Variants of an antibody Fv modelled against a carrier domain-containing protein from Nocardia asteroides

The surface covered by the binder is a ridge of small and oily helix residues, bordered by polar and acidic loops. It belongs to a carrier domain-containing protein from Nocardia asteroides. Carrier domains typically shuttle covalently attached intermediates between enzymes. The binder is an antibody Fv, made of a heavy (VH) and a light (VL) variable domain. All structures here are models, and effects on binding were judged by how favourable a structure prediction model found the interface, not by any laboratory test.

Target sequence: MTHAELVSKLVEILGEVTEGAVPPNVDTTGPQSIRALKLTSVKLLAFMVEVEDVLGIEWDDDMAPDTTASFEALAGYIYRQQQEAGAR

Starting Fv sequence: VH: QVQLVQSGAEVKKPGASVKVSCKASGYNSNFVTIQWVRQAPGQGLEWMGEILYISSEVEYTENFKDRVTMTRDTSTSTVYMELSSLRSEDTAVYYCARVEVEPSTGKIVSVWGQGTLVTVSS VL: DIQMTQSPSSLSASVGDRVTITCGASENTYNDLNWYQQKPGKAPKLLIYGANKLEDGVPSRFSGSGSGTDFTLTISSLQPEDFATYYCQNNAIPEYTFGQGTKVEIK

Backbone model:
């Protein structure tokens, strides 16, 4: 998937996990675009679990804290993993 | 089943710091948050904050944000809560609570440590 | 932050009684509300999450109901082991505040 397609997919997944509280037209720009949403820890955990399940990724044990702060950073993390898996 | 084992009771003087550990036995999942809750003698539960285990992202209550630090050590499956500038009103039992979201069902699994008594006295 | 108000603060009941405890939130919780049981000298134990979902291993005599700002914990037939303090917790809005607790005592 492209980075832009990943951002769109992440918004879709987050909308499902939050039962529509996060709308499809949420602002995805900037380094705090997820953090600014003030998700509960349970909703953020459910989001990360669903992202792993839907996109087939594995979260690193020492993942940088800012990776989940924005849609752009998270999409970049996932994009890199998909390129590494494809290169194998 | 996951169990949380906390460090032992501590006696501190006012102005000191305390660092309480919370170790998960049998821990296999990074999809957890570790919350810290304290209870003063004869009082209710007070939520202090949490650490999202996988990313180390923290959230602290306004009451504690200037005095609390939560950290994790993935190599030992341990989280820590450090409270500085202790006062007599910080005398309480400090609990860690592990909250997990089960991937296949979305169920919440909540497990609590045994508690750590911290006594602050002159 | 969200304020959680439990009622009553305490009650006395007999084994076999139906017990009802209420929890009011100052803001909409979107049904992200937990109920806990705590016995003296013990850690709290999660009973109910998401307002009405029973944690595994919790007896079916416990149930949760309500939505938005008004929630109820019900014990359909009180047992000797149910004499404890019960807490609600907002799990929707940080800070995740607890109600002040409801102590259930033997009559």
């Amino acid at each position: 998937m492209t980075h832009a397609e990943l951002v769109s997919k992440l918004v879709e997944i987050l909308g499902e996990v939050t039962e529509g509280a996060v709308p499809p037209n949420v602002d995805t720009t900037g380094p705090q675009s997820i953090r600014a949403l003030k998700l509960t820890s349970v909703k953020l955990l459910a989001f990360m679990v669903e992202v792993e399940d839907v996109l087939g990724i594995e979260w690193d044990d020492d993942m940088a804290p800012d990776t989940t702060a924005s849609f752009e950073a998270l999409a970049g993390y996932i994009y890199r993993q998909q390129q590494e898996a494809g290169a194998r | 089943q996951v169990q949380l084992v906390q460090s032992g009771a501590e006696v501190k003087k006012p102005g000191a710091s305390v660092k309480v550990s919370c170790k998960a036995s049998g821990y296999n999942s990074n999809f957890v948050t570790i919350q810290w809750v304290r209870q003063a003698p004869g009082q209710g539960l007070e939520w202090m904050g949490e650490i999202l285990y996988i990313s180390s992202e923290v959230e602290y209550t306004e009451n504690f944000k200037d005095r609390v630090t939560m950290t994790r050590d993935t190599s030992t499956s341990t989280v820590y809560m450090e409270l500085s500038s202790l006062r007599s009103e910080d005398t309480a039992v400090y609990y860690c609570a592990r909250v997990e979201v089960e991937p296949s069902t979305g169920k919440i699994v909540s497990v609590w440590g045994q508690g750590t008594l911290v006594t602050v006295s002159s | 932050d969200i304020q959680m108000t439990q009622s009553p603060s305490s009650l006395s009941a007999s084994v076999g009684d139906r017990v009802t405890i209420t929890c009011g939130a100052s803001e909409n919780t979107y049904n992200d509300l937990n109920w806990y049981q705590q016995k003296p000298g013990k850690a709290p134990k999660l009973l109910i999450y998401g307002a009405n979902k029973l944690e595994d291993g919790v007896p079916s005599r416990f149930s949760g109901s309500g939505s938005g700002t008004d929630f109820t914990l019900t014990i359909s037939s009180l047992q000797p082991e149910d004499f404890a303090t019960y807490y609600c917790q907002n799990n929707a809005i940080p800070e995740y505040t607890f109600g002040q607790g409801t102590k259930v005592e033997i009559k």

Residues are numbered sequentially along each chain. The helical part of the target site includes S41, V42, L44, L45, M48, V49 and E52, and the loops contribute T40, W59, D60, D61 and M63. In the starting Fv, VH F31 lay on target V49, E52 and W59, VH I54 on M48, W59 and M63, and VH V101 and I108 on V42. VH E50 hydrogen bonded to S41, VH E57 formed a salt bridge with R35, and VL Y96 met T40 and S41. This Fv was the first reference; each later variant was compared with the reference of the moment.

1. The first variant carried VH mutations I54L and P103L and VL mutations P94K and Y96W. The combination was predicted to be neutral, and the reference was kept. L54 held the contacts of I54 with target M48, W59 and M63, and L103 still met V49. In VL, K94 gained a hydrogen bond to the backbone of target L39, whereas W96 lost the contacts that Y96 had made with T40 and the backbone of S41. VH S55, itself unchanged, gained a hydrogen bond to T68. Gains and losses may have offset each other, but the set cannot be separated.

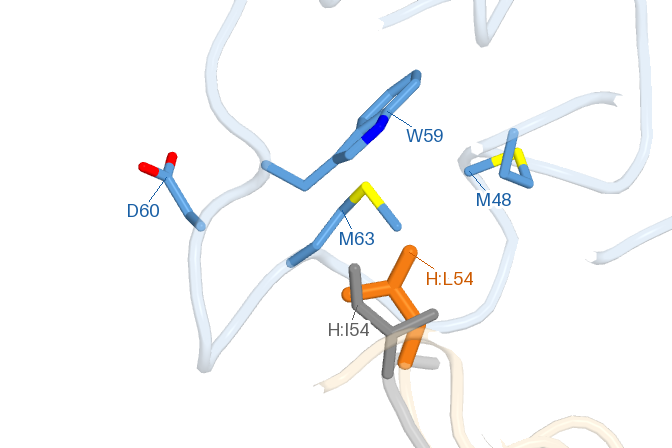
VH I54L near target residues M48, W59, D60 and M63, with the old side chain in gray, the new one in orange and the target in blue. Here and below, any dashes link polar atoms that lie close in one sampled model; the text follows the consensus of the predictions, so the two can differ.

2. The second variant carried a single VH mutation, V32P, in CDR-H1. It was expected to hurt binding, and the reference stood. V32 had made only slight contact with target L45, so little direct contact was at stake. The model did not place the variant reliably, leaving no new contacts to read. Proline restricts the backbone, which may have disturbed the loop, though this is an inference.

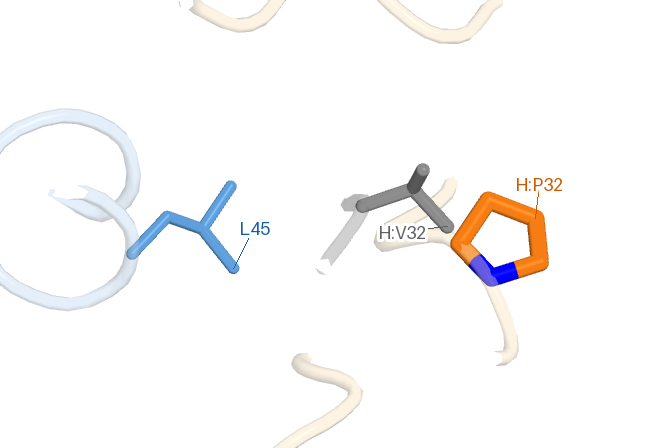
VH V32P near target residue L45, with the variant laid onto the earlier design's pose.

3. This variant combined VH E50Y and S55Q with VL A92Y and Y96Q. By the model, it was less likely to bind, and it was not adopted. In the reference, VH E50 hydrogen bonded to target S41, VH S55 lightly touched M63, P65 and T68, VL A92 grazed T40, and VL Y96 packed against T40 and bonded to the backbone of S41. No dependable arrangement was predicted for the replacements. Losing the acid at 50 or the aromatic ring at 96 could each have contributed, but the variant does not say which mattered.

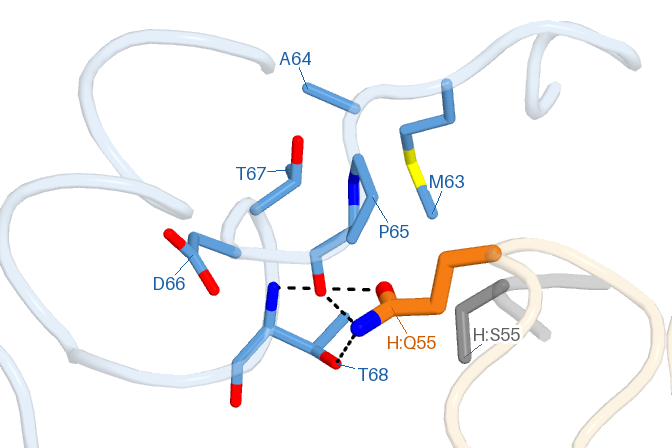
VH S55Q near target residues M63, A64, P65, D66, T67 and T68.

4. Two VH mutations, F31P in CDR-H1 and S55N in CDR-H2, were made together. The predicted effect was strongly positive, and this variant became the reference. P31 covered target M48, V49 and W59, giving up the former contact with E52. N55 turned a light touch into packing on M63 and P65 with a hydrogen bond to T68, and V101 gained L45. There were losses too: N30 no longer bonded to D61, T33 left S41, and L52 left L44. The amide of N55 offers more hydrogen-bonding capacity than the hydroxyl of serine, which may have helped, but the gain belongs to the pair.

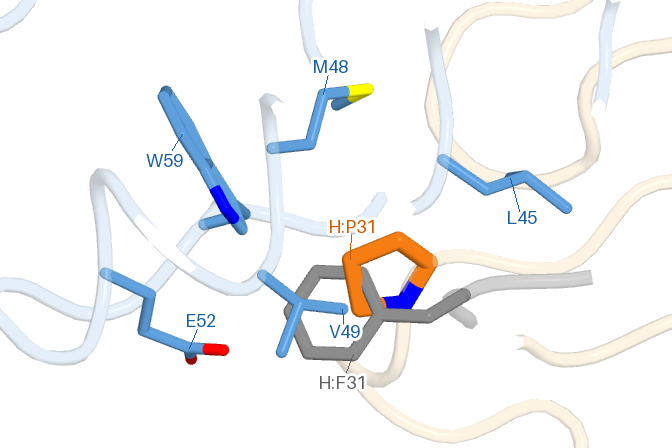
VH F31P near target residues L45, M48, V49, E52 and W59.

5. The next variant paired VH E50V with VH P103Y. It was predicted to be highly deleterious, so the reference remained in place. Before the change, E50 hydrogen bonded to target S41 and P103 packed on V49. The variant had no pose worth interpreting. A valine side chain cannot form the hydrogen bond made by E50, a plausible part of the loss, although the bulky tyrosine at 103 was changed at the same time.

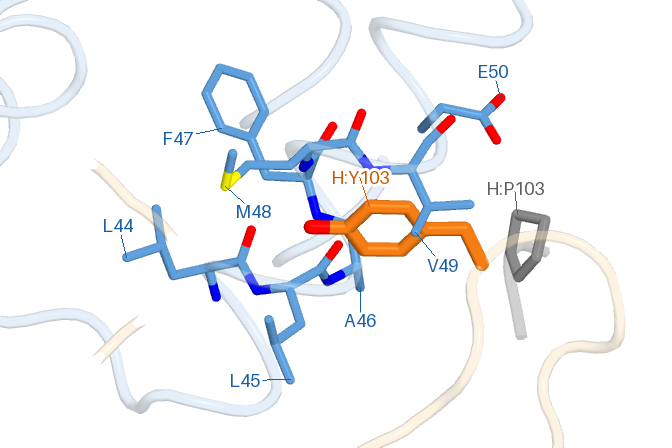
VH P103Y near target residues L44, L45, A46, F47, M48, V49 and E50, with the variant laid onto the earlier design's pose.

6. Four VH mutations came together here: P31A, E50D, E57D and I108F. The model expected them to hurt badly, and they were not carried forward. In the reference, P31 lay on target M48, V49 and W59, E50 bonded to S41, E57 paired with R35 and also bonded to T68, and I108 packed on V42. None of these contacts could be followed, because the variant was not modelled with confidence. Aspartate keeps the charge of glutamate but is shorter, so reach may have been lost at 50 or 57; the separate contributions remain unknown.

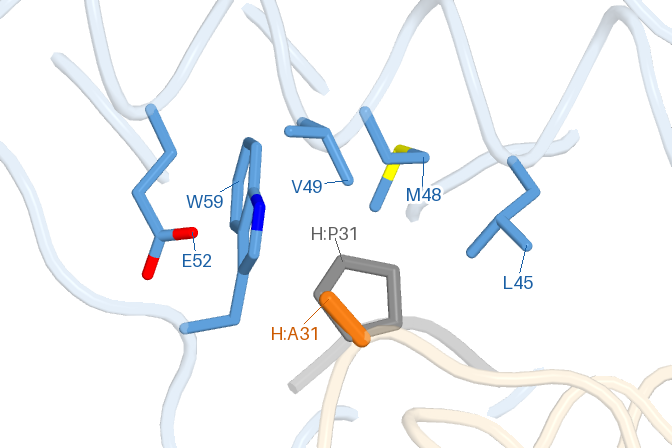
VH P31A near target residues L45, M48, V49, E52 and W59.

7. A single VH mutation, E57V, was tested next. It was predicted to be beneficial and was adopted as the reference. E57 had formed a salt bridge with target R35 and a hydrogen bond to T68; V57 gave up both and packed on P65. V101 also lost its contact with V42. Since nothing else was mutated, the gain can be assigned to this position. An oily side chain against proline probably suited the spot better than a charge.

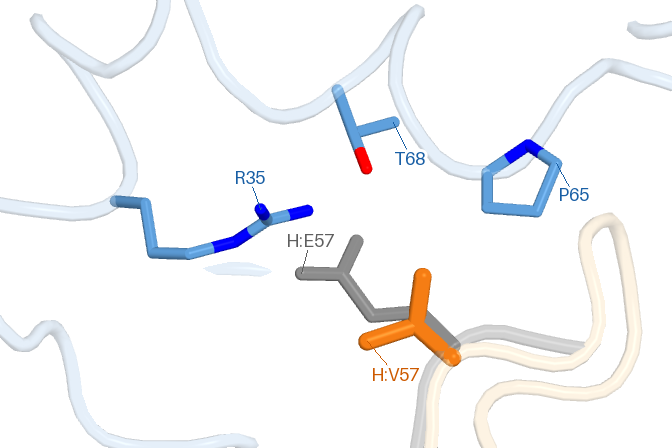
VH E57V near target residues R35, P65 and T68.

8. This variant carried four VH mutations, Y27R, I54V, V99I and V101R. The predicted effect was strongly negative, and the reference was retained. Y27 had lightly touched target D61, I54 had packed on W59, D60 and M63, V99 had grazed L45, and V101 had packed on L45 and A46. The new contacts were not reliably predicted. Placing a charged arginine where V101 met two apolar residues is a likely liability, though three other changes accompanied it.

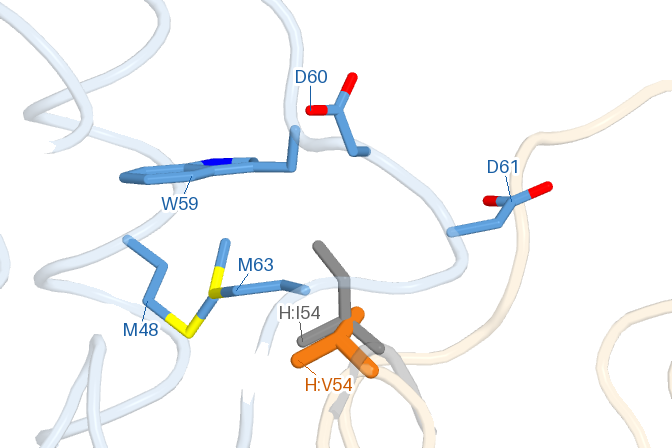
VH I54V near target residues M48, W59, D60, D61 and M63, with the variant laid onto the earlier design's pose.

9. VH mutations S29R, N30T, V99L and P103S were combined. The variant was more likely to bind, by the model, and replaced the reference. R29 came lightly against target W59, while T30, like N30 before it, made no lasting contact. L99 packed on L45, which V99 had only grazed. S103 kept a slight contact with V49 and D53 in place of the firmer packing of P103 on V49. VL Y96 gained a hydrogen bond to S41. The larger leucine may have filled space beside L45, but the benefit is shared among four changes.

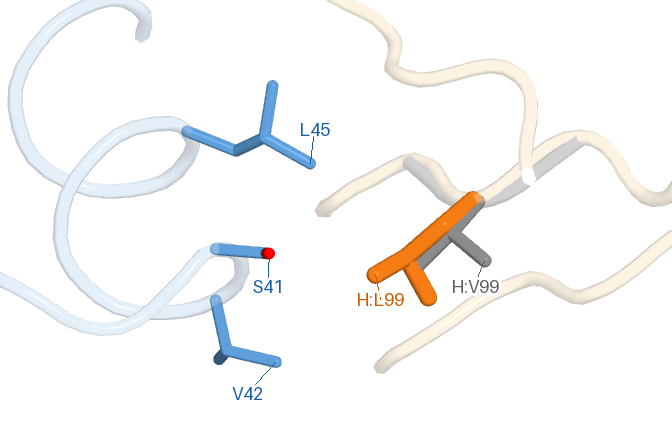
VH V99L near target residues S41, V42 and L45.

10. Here VH P31K was joined with VH I54L. The pair was predicted to be harmful, and the reference did not change. K31 formed a salt bridge with target E52 and still met V49, but lost the contacts of P31 with M48 and W59. L54 kept W59 and M63 and gave up M48 and D60. Around them, L52 exchanged M48 for L45, T74 left D61, and L99 left L45. The new charge pair evidently did not make up for the other changes, and the two mutations could not be told apart.

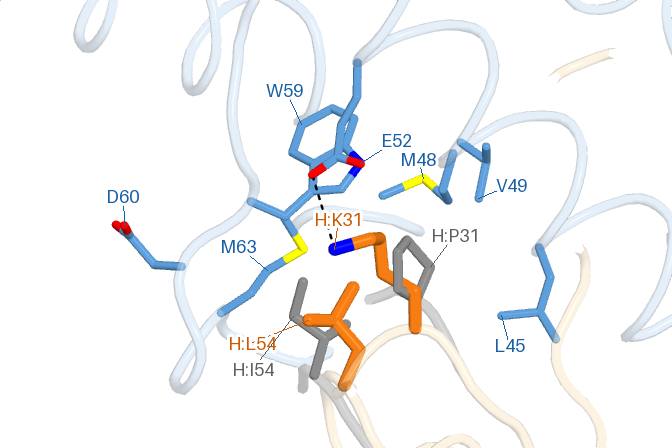
VH I54L and P31K near target residues L45, M48, V49, E52, W59, D60 and M63.

11. This variant had VH mutations I54L and K107A and VL mutations N91Y and I93T. It was predicted to be helpful and became the reference. L54 packed on target W59 and D61, without the earlier contacts with M48, D60 and M63. A107, like K107, did not touch the target. In VL, Y91 packed on V42, which N91 had only brushed, and T93 made a light contact with T40. VL Y96 gained packing on T40 and a hydrogen bond to the backbone of V42. L52 again exchanged M48 for L45, and L99 lost L45. The added aromatic contact from Y91 may have contributed, but no single mutation can take the credit.

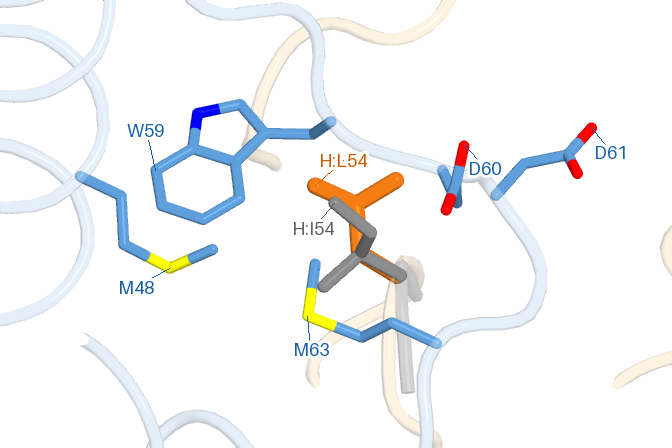
VH I54L near target residues M48, W59, D60, D61 and M63.

12. VH T33A, N55S and S110D were combined with VL D32Y. The result was predicted to be about neutral, and the reference was kept. A33 only grazed target L45, where T33 had packed, and S55 lost the hydrogen bond to T68 and the firm packing on M63 and P65. D110 made no contact, as before. VL Y32 packed on K43 and hydrogen bonded to it. L54 regained M48, while R72 lost its bond to the backbone of D61 and VL Y96 lost its packing on V42. The new tyrosine contact may have balanced the weaker VH contacts.

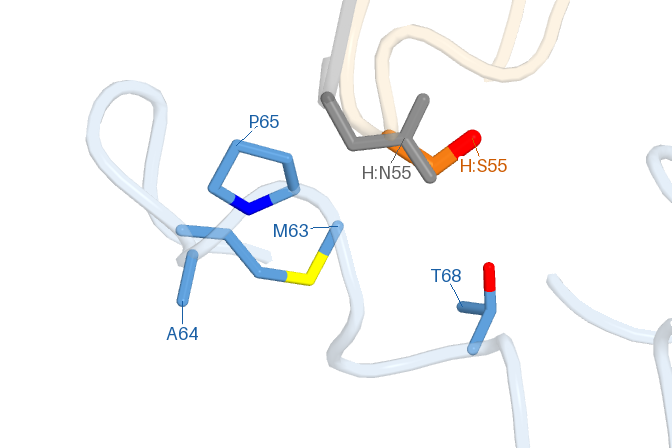
VH N55S near target residues M63, A64, P65 and T68.

13. VH P31K was then tested alone. It was expected to hurt, and the reference stayed. K31 formed a salt bridge with target E52 and packed on E52 and W59, but the contacts with M48 and V49 disappeared. With no other mutation present, the loss belongs to this change. Apolar contact with the helix was apparently worth more here than the added charge pair.

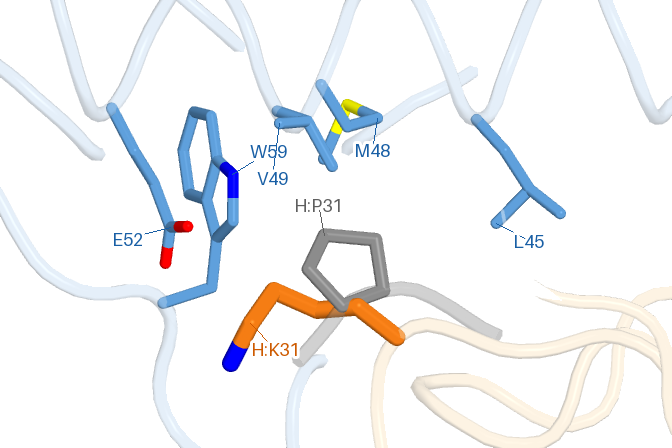
VH P31K near target residues L45, M48, V49, E52 and W59.

14. VH E50N was paired with VL Y96T. The variant was much less likely to bind, by the model, and was set aside. N50 only grazed target S41 and V42 in place of the hydrogen bond from E50. T96 lost everything Y96 had provided: packing on T40 and V42 and hydrogen bonds to S41 and V42. T33 also left L45, and R72 lost the backbone of D61. New contacts of L54 with M48, V57 with L44 and E59 with T40 did not compensate. Threonine lacks the aromatic ring, a probable part of the loss.

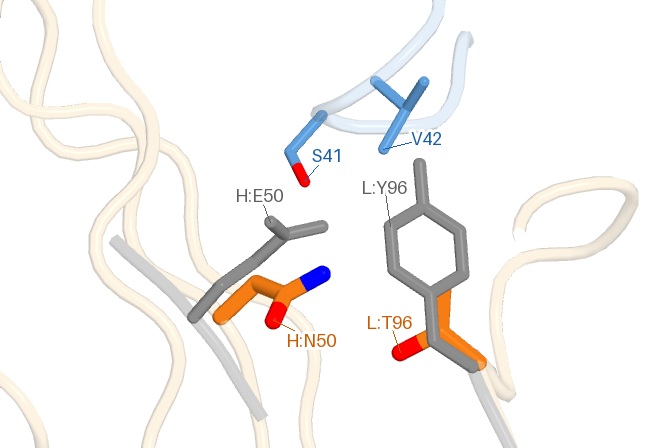
VL Y96T and VH E50N near target residues S41 and V42, with the old binder laid onto the new pose.

15. The last variant joined VH E50N with VH V57L. It was predicted to be deleterious, and the reference was unchanged. N50 again made only slight contact with target S41, and L57 packed on S41 instead of P65. P31 lost M48 and V49, and T33 lost L45. Gains included a salt bridge from R29 to E52, a bond from E59 to the backbone of S41, and packing of L54 on M48. The weakened contact at 50 is a reasonable partial explanation, but V57L may also have mattered.

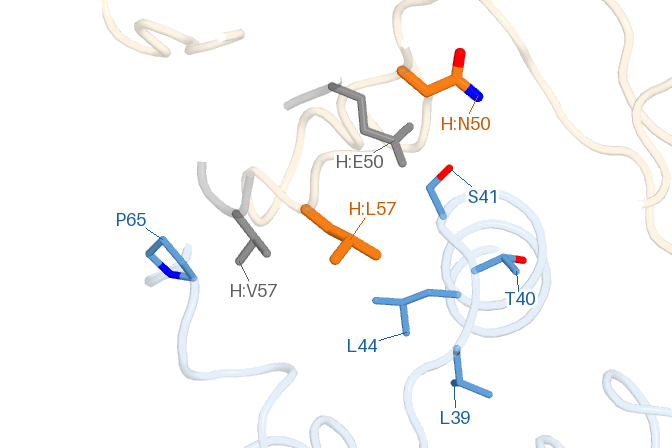
VH V57L and E50N near target residues L39, T40, S41, L44 and P65.

The variant of paragraph 11 was therefore the overall best, with a predicted improvement over the starting Fv that was large.

Final Fv sequence: VH: QVQLVQSGAEVKKPGASVKVSCKASGYNRTPVTIQWVRQAPGQGLEWMGEILYLNSVVEYTENFKDRVTMTRDTSTSTVYMELSSLRSEDTAVYYCARLEVESSTGAIVSVWGQGTLVTVSS VL: DIQMTQSPSSLSASVGDRVTITCGASENTYNDLNWYQQKPGKAPKLLIYGANKLEDGVPSRFSGSGSGTDFTLTISSLQPEDFATYYCQNYATPEYTFGQGTKVEIK

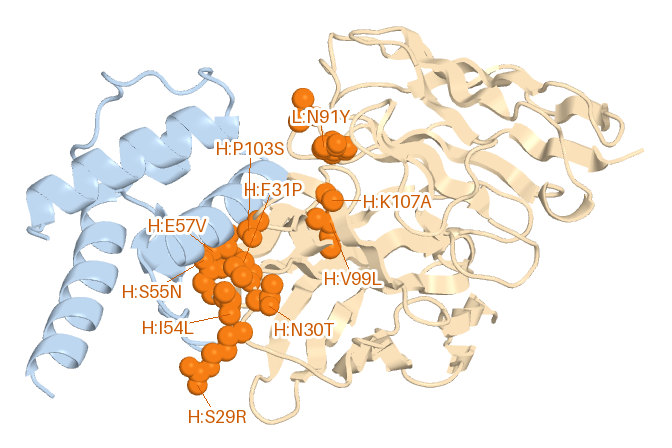
The whole final complex, with the target in pale blue, the binder in pale orange and the side chains that differ from the start as orange spheres.

Taken together, the predictions favor a binder that sets compact, apolar VH side chains against the helices and nearby loops, and keeps a few well-placed polar groups. At VH 31, proline over target M48, V49 and W59 was preferred to lysine, even though lysine gained a salt bridge with E52. At VH 57, valine against P65 was preferred to glutamate. These two lessons rest on single mutations, as does the warning against proline at VH 32.

The rest is less certain, because mutations were combined. VH E50, bonded to S41, is best kept: tyrosine, valine, aspartate and asparagine all appeared only in variants predicted to be worse. VL Y96 seems valuable for its ring and its hydrogen bonds near T40, S41 and V42; glutamine and threonine accompanied losses, though tryptophan appeared in a neutral set. Asparagine at VH 55 suits M63, P65 and T68, but serine may be tolerated. Leucine at VH 54 is compatible with good predictions without being proven better than isoleucine. VH V101, which packs on L45 and A46, should probably stay apolar, and VL Y91 looks useful against V42. What to avoid, above all, is trading apolar contact for a new charge on the strength of a salt bridge alone.